# Substitutions in a minibinder against the peroxide operon regulator

An arginine on a helix near the C-terminus of the peroxide operon regulator from Eubacteriales marked one end of the site, where it hydrogen-bonded to the backbone of a 63-residue minibinder.

Target sequence: MTKHRQLIHRIIQESDDHLTADQIYFLAKQEMPSIAIGTVYRNLNLMVKDEEIRRVQLAGEPDRFDRALLPHDHMLCQRCGKLLDVQLQGLLQKLEEDTGTSVLSYDLKINILCPQCRKELDEEGKQ

Starting binder: QNPPRPLPASITLRLHARRPDGREETVEASSRFRLRRRDDGIYRVIRAHVLGAIERARRRLNQ

Predicted complex (target, then binder):
Amino acid sequence: MTKHRQLIHRIIQESDDHLTADQIYFLAKQEMPSIAIGTVYRNLNLMVKDEEIRRVQLAGEPDRFDRALLPHDHMLCQRCGKLLDVQLQGLLQKLEEDTGTSVLSYDLKINILCPQCRKELDEEGKQ
Amino acid sequence: QNPPRPLPASITLRLHARRPDGREETVEASSRFRLRRRDDGIYRVIRAHVLGAIERARRRLNQ
């Protein structure tokens, strides 16, 4: 594993958020100032292909990269754009069993204000 | 005197499913609700509303 790949992997593993390629690039440049954005994209694509990370695609949003490999859904913060995880796996399986249907696809959109943005709005209201 | 007003939240679930007879069907369920500011239990509330949406979709598929 190259030094660039190791750095990018660590950035993703240590993040509490689902980072975009641009965010990963800016963090990587702080440790390796000579790193090129093309190197970041190439390594992200390879890591997705190798199933080390997962690409998260939301309509109208930049792709994000998730350290978790099991499928799950996300909540979108309407203020800051942060994605928060939610797990639905067993519930859809029960739906299929109960109805005799096969779920071919689903689209789950959850819009909230995340805890950090809610805290910031409270602090702004105090002023 | 009371806690800050809950902030709005929403869920939309759309399922595309194939029935045993081969017929395909799309069902949609949604919920609008409120979450309190600084509510550390927001994930449990969100999950409960998603469960409700899945249950409503299940009932439509059983018809």
């Amino acid at each position: 594993m190259t030094k660039h790949r190791q750095l990018i992997h660590r950035i993703i593993q240590e993040s509490d958020d689902h980072l975009t390629a641009d965010q990963i690039y800016f963090l990587a440049k702080q440790e390796m100032p000579s790193i090129a954005i093309g190197t970041v994209y190439r390594n992200l694509n390879l890591m997705v292909k190798d199933e080390e990370i997962r690409r998260v695609q939301l309509a109208g949003e930049p792709d994000r990269f998730d350290r978790a490999l099991l499928p799950h859904d996300h909540m979108l913060c309407q203020r800051c754009g942060k994605l928060l995880d939610v797990q639905l796996q067993g519930l859809l399986q029960k739906l299929e069993e109960d109805t005799g249907t096969s779920v071919l696809s689903y689209d789950l959109k959850i819009n909230i204000l995340c805890p950090q943005c809610r805290k910031e709005l409270d602090e702004e209201g105090k002023q | 005197q009371n806690p800050p007003r809950p902030l709005p939240a929403s869920i939309t679930l759309r399922l595309h499913a194939r029935r045993p007879d081969g017929r395909e069907e799309t069902v949609e369920a949604s919920s609008r609700f409120r979450l309190r500011r600084r509510d550390d239990g927001i994930y449990r509330v969100i999950r409960a509303h998603v469960l409700g949406a899945i249950e409503r979709a299940r009932r439509r598929l059983n018809q």

That arginine was R118. The binder's first strand paired with the target strand from S102 to N111, while its helix lay against target L91, L95 and T99. All structures, and every gain, loss or tie described here, were computed rather than measured. Each mutant was built on and compared with the reference, the best design up to that point.

## 1. Y43I

Y43, on the binder's helix, rested against target M75. The Y43I mutant was predicted to perform on par with the reference. Isoleucine kept M75 and added V86, suggesting that this greasy patch did not require an aromatic ring.

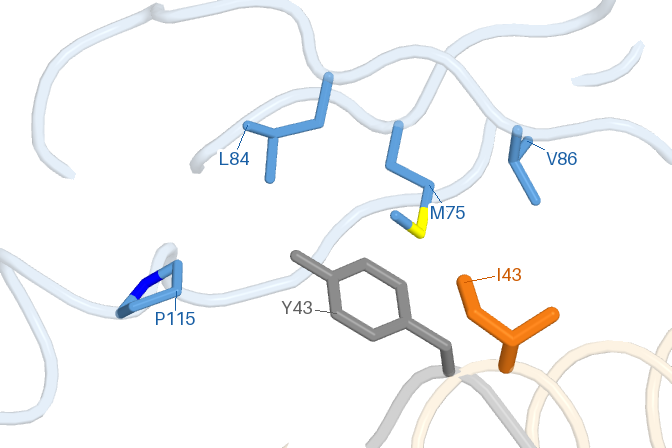
Y43I near target M75, L84, V86 and P115, with the old side chain gray, the new one orange and target residues blue. Throughout, dashed lines are the polar contacts of just the one model drawn; the description keeps to bonds found in a majority of the models.

## 2. A29V

A29, on the binder's second strand, had no lasting contact with the target. Were the binder to take on A29V, no change in binding would be expected. Valine also stayed clear of the interface.

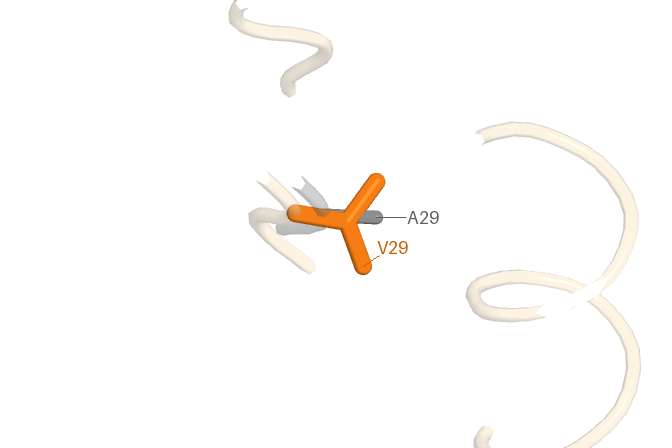
A29V, with no target residue close enough to draw.

## 3. L13H, H16L, R47I

Binder L13 lay against target Y106 and L108, H16 paired with the backbone of L104 and S105, and R47 hydrogen-bonded to the backbone of Q87. By prediction, this mutant should bind less tightly than the reference. The pose changed, and none of the new residues held a steady contact. A polar histidine probably suited the hydrophobic surface at position 13 poorly, but the substitutions were not separated.

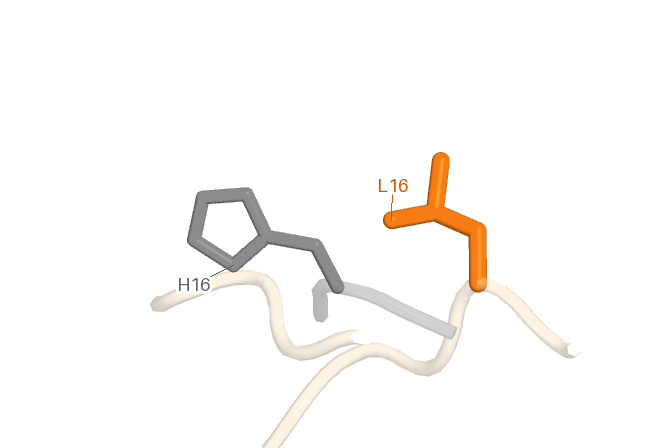
H16L, with the old binder laid onto the new pose and no target residue close enough to draw.

## 4. I11T, R19L, L35V

Binder I11 contacted target I110, R19 grazed G100 and T101, and the backbone of L35 bonded to R118. Together, the substitutions had no effect on predicted binding. T11 still met I110, L19 brushed T101, and V35 kept the backbone bond. Threonine, branched like isoleucine, may have preserved enough of the fit.

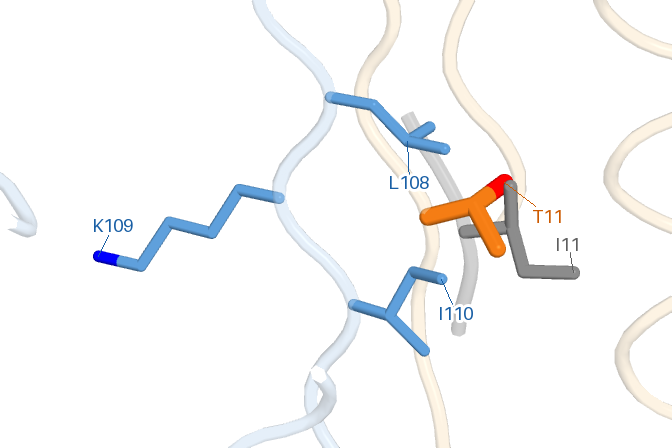
I11T beside target L108, K109 and I110.

## 5. L35I

Binder L35, on the second strand, held target R118 through its backbone. With L35I included, the binder was predicted to outbind the reference, and this mutant took its place. The bond persisted, while binder R38 gained contact with R118, despite their like charges, and I42 with C114. Isoleucine may have settled the adjoining loop, though branching alone seemed insufficient, since valine had brought no gain in mutant 4.

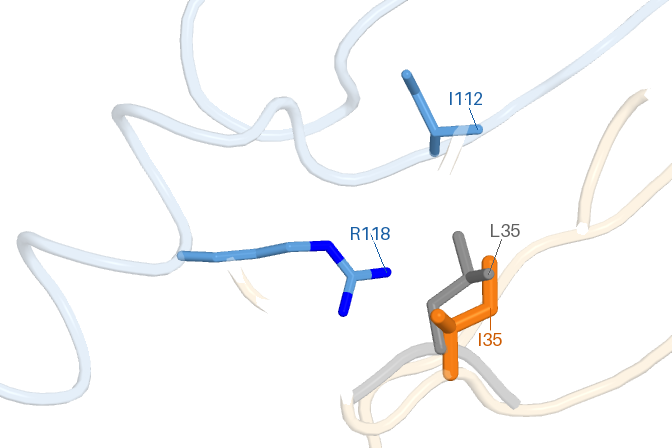
L35I beside target I112 and R118.

## 6. I11P, R14E, Y43D

Binder I11 sat against target I110, R14 paired with the backbone of D107, and Y43 now touched M75, L84 and P115. With these substitutions present, the modelled hold on the target loosened greatly. No placement of the binder was trustworthy, so any explanation came from chemistry alone. Proline disrupts strands, glutamate could repel D107, and aspartate would bring charge to a hydrophobic patch.

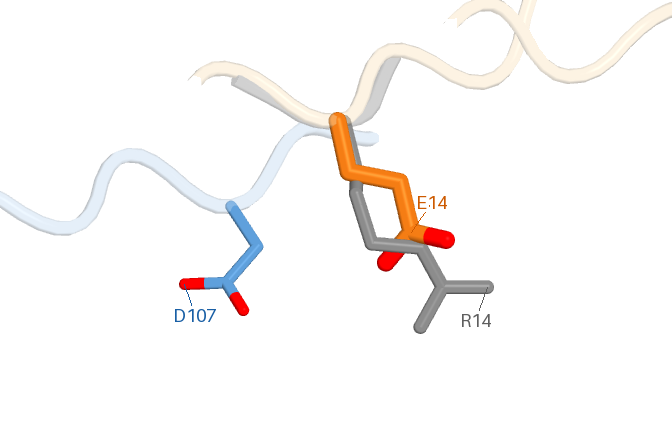
R14E beside target D107.

## 7. R37V

R37, in a binder loop, now bonded to target R118 through its backbone. The R37V mutant performed about as well as the reference in the prediction. Valine kept the bond, which plausibly made the arginine side chain dispensable. Binder R38 lost contacts with R118 and D122, while the helix picked up V86 and L92.

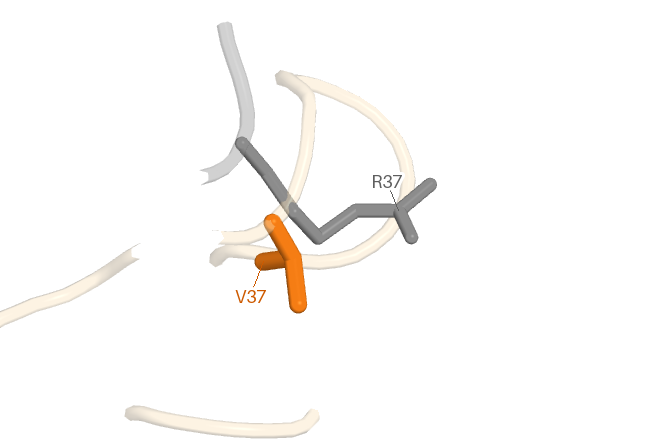
R37V, with no target residue close enough to draw.

## 8. L7A, R37V, D40P

Binder L7 leaned on target L113 and R118, R37 made its backbone bond to R118, and D40 skimmed P115. Adopting all three would be expected to leave binding unchanged. A7 retained both partners, V37 kept the bond, and P40 had no steady contact. Position 7 apparently needed little bulk.

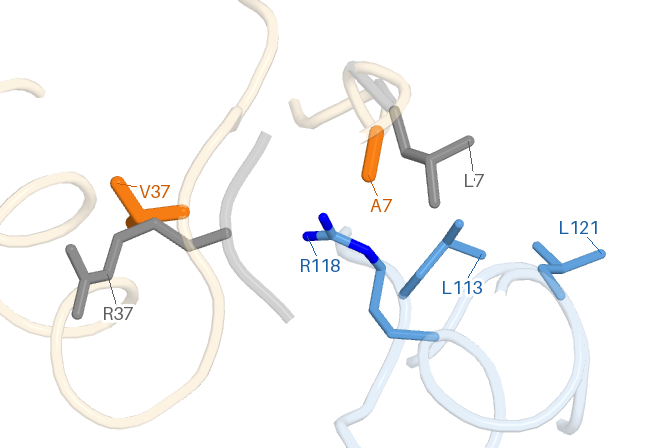
L7A and R37V with target L113, R118 and L121.

## 9. I35Y

Binder I35 made the backbone bond to target R118. The I35Y mutant should, as modelled, bind as well as the reference. Tyrosine bonded instead to the backbone of L113, and the backbones of binder R5 and R36 engaged R118. These gains may have offset contacts lost by binder R38 and I42.

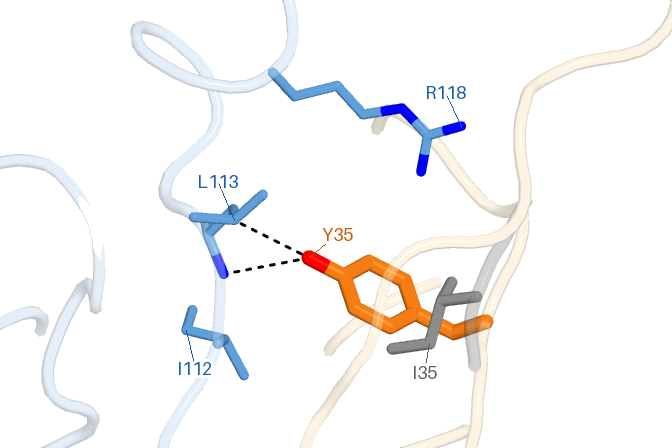
I35Y among target I112, L113 and R118.

## 10. R37V, A48R, A53L

Binder R37 bonded to target R118, whereas A48 and A53, on the helix, had no persistent target contact. Introduced together, the substitutions improved predicted binding, and the mutant became the reference. V37 lay against R118, but R48 and L53 remained off the interface. Elsewhere, binder A17, Y43 and V50 gained T101, V86 and L108, respectively. R37V alone had been neutral, so the helix substitutions probably contributed, by a route the contacts did not establish.

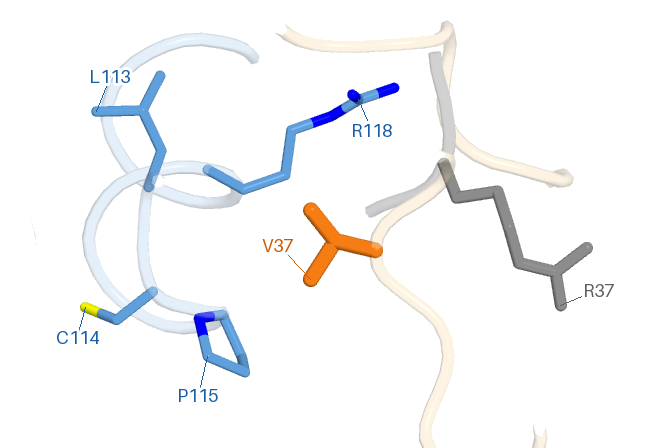
R37V near target L113, C114, P115 and R118.

## 11. P4W, L7W, L15M

Binder P4 grazed target R118, L7 touched L113 and R118, and L15 nestled against L95 and V103. With these substitutions, the binder was expected to track the reference closely. W4 found no steady partner, W7 added L121, and M15 shifted to T99 and Y106. Methionine presumably served as another hydrophobic filler, and the added tryptophan bulk brought no evident benefit.

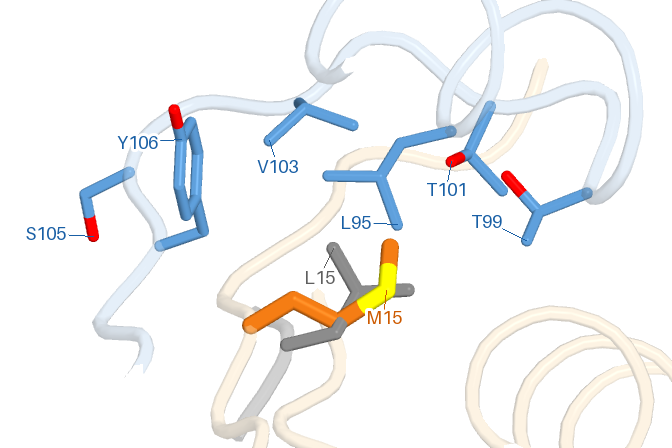
L15M among target L95, T99, V103 and Y106.

## 12. L61I

L61, near the end of the binder's helix, touched target T99. With L61I present, the predicted grip held steady. Isoleucine kept T99 and added T101, so either isomer seemed adequate at this edge.

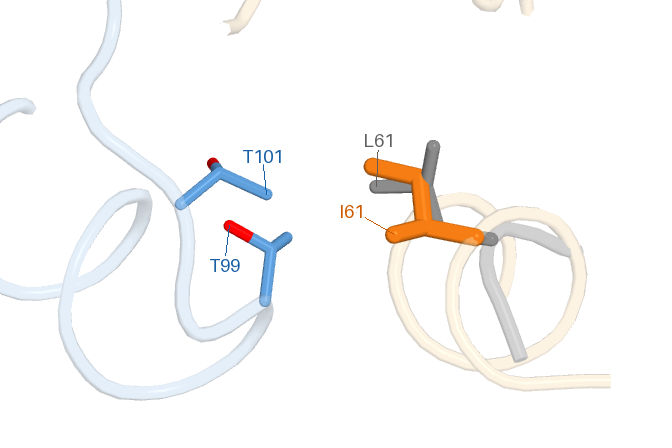
L61I beside target T99 and T101.

## 13. Q1E, R5E, I11V

Binder Q1 had no stable partner, R5 brushed target R118 and D122, and I11 contacted L108 and I110. This mutant performed worse than the reference in the prediction. Neither glutamate engaged the target, and V11 kept only I110. Repulsion between E5 and D122, or reduced packing, could have contributed. The similarly sized threonine had been tolerated at position 11, so valine could not simply be blamed.

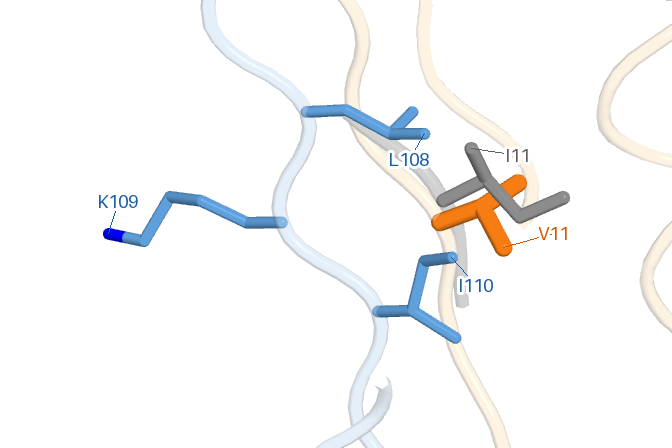
I11V beside target L108, K109 and I110.

## 14. L7A, Y43I, L51Y

Binder L7 touched target L113 and R118, Y43 met V86 and bonded to the backbone of D85, and L51 lay along K94. Taking on these substitutions would be expected to improve binding, and the mutant became the reference. A7 kept its partners, I43 retained V86 without the hydrogen bond, and Y51 stayed on K94. L7A and Y43I had each appeared in neutral mutants, pointing tentatively to tyrosine, whose ring can cover a lysine's aliphatic stem. L51Y was never tested alone, however.

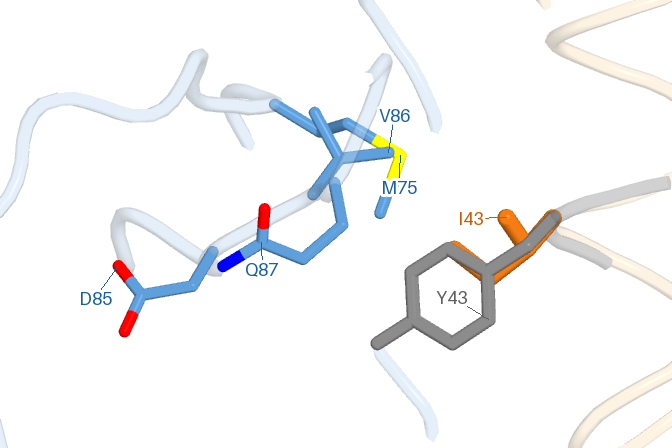
Y43I near target M75, D85, V86 and Q87.

## 15. I11A, L15R, I42L

Binder I11 rested on target I110, L15 met L95 and V103, and I42 only skimmed R118. According to the prediction, this mutant should bind far less tightly than the reference. A11 made just glancing contact with K109 and I110, R15 left its hydrophobic partners for T99, and L42 reached M75. Shrinking one nonpolar side chain and charging another probably undermined the packing beside the paired strands, though their shares were unresolved.

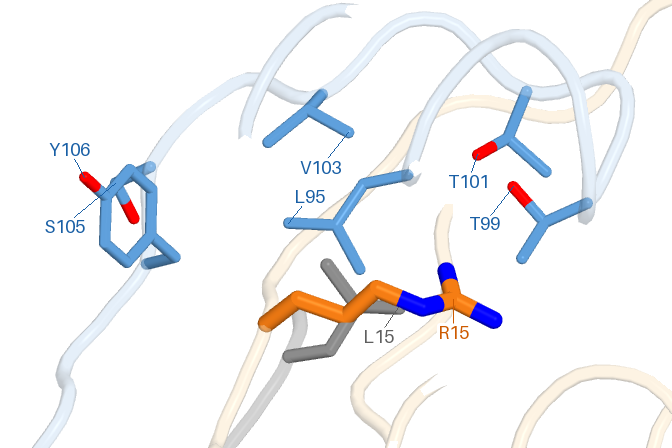
L15R among target L95, T99, V103 and Y106.

## 16. R5H, R19I, I35M

Binder R5 now hydrogen-bonded to target R118, L121 and D122, R19 grazed T101, and I35 bonded to R118. Introducing these substitutions left predicted binding essentially unchanged. H5 lay against D122, I19 still brushed T101, and M35 met I112. New packing may have compensated for the lost hydrogen bonds.

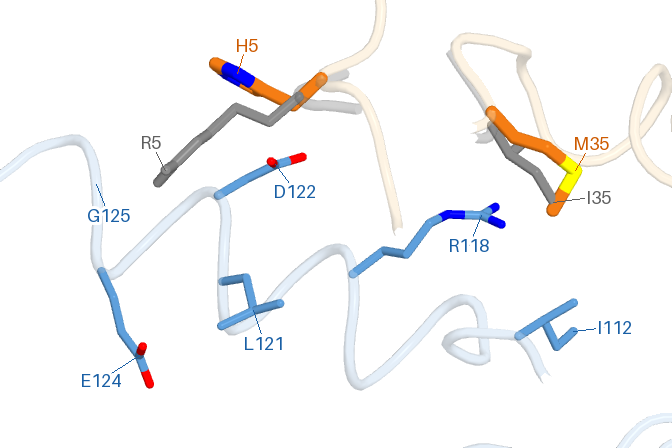
R5H and I35M with target I112, R118, L121 and D122.

## What the target wants

The best design was mutant 14, carrying L7A, L35I, R37V, Y43I, A48R, L51Y and A53L. It was predicted to bind far better than the starting binder, with a confidently modelled interface.

Final binder: QNPPRPAPASITLRLHARRPDGREETVEASSRFRIRVRDDGIIRVIRRHVYGLIERARRRLNQ

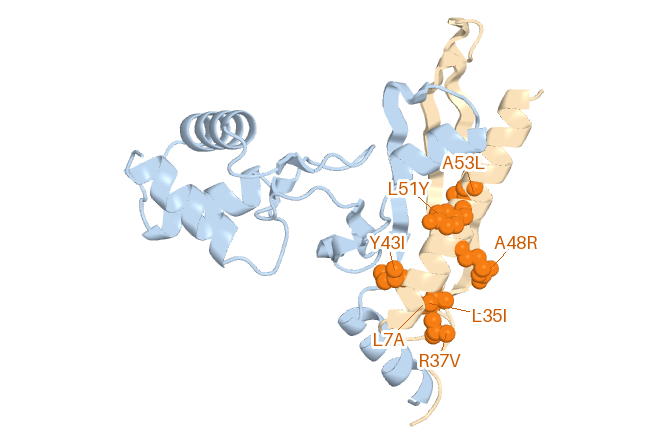
The final complex, with the target pale blue, the binder pale orange and side chains that differ from the start as orange spheres.

The predictions favored an intact binder strand, pairing through positions 10, 12, 14, 16 and 18 with target S102 to N111. Between these, they favored hydrophobic side chains: isoleucine at 11 against I110, leucine at 13 against Y106 and L108, and leucine or methionine at 15 near L95.

On the binder's helix, the models favored nonpolar residues at 43, 46, 50 and 54, covering target V86, I110, L108 and L95, and possibly tyrosine at 51 over K94. Target R118 was held largely by backbone bonds, with isoleucine preferred to leucine at binder position 35, while binder R38 formed a salt bridge with D122. Positions 7, 19, 29 and 61 tolerated the changes tried.

The predicted losses all came from combined substitutions, so the cautions were inferences. They argued against proline or alanine at binder position 11, polar or charged residues at 13, 15 and 43, and acidic side chains facing target D107 or D122.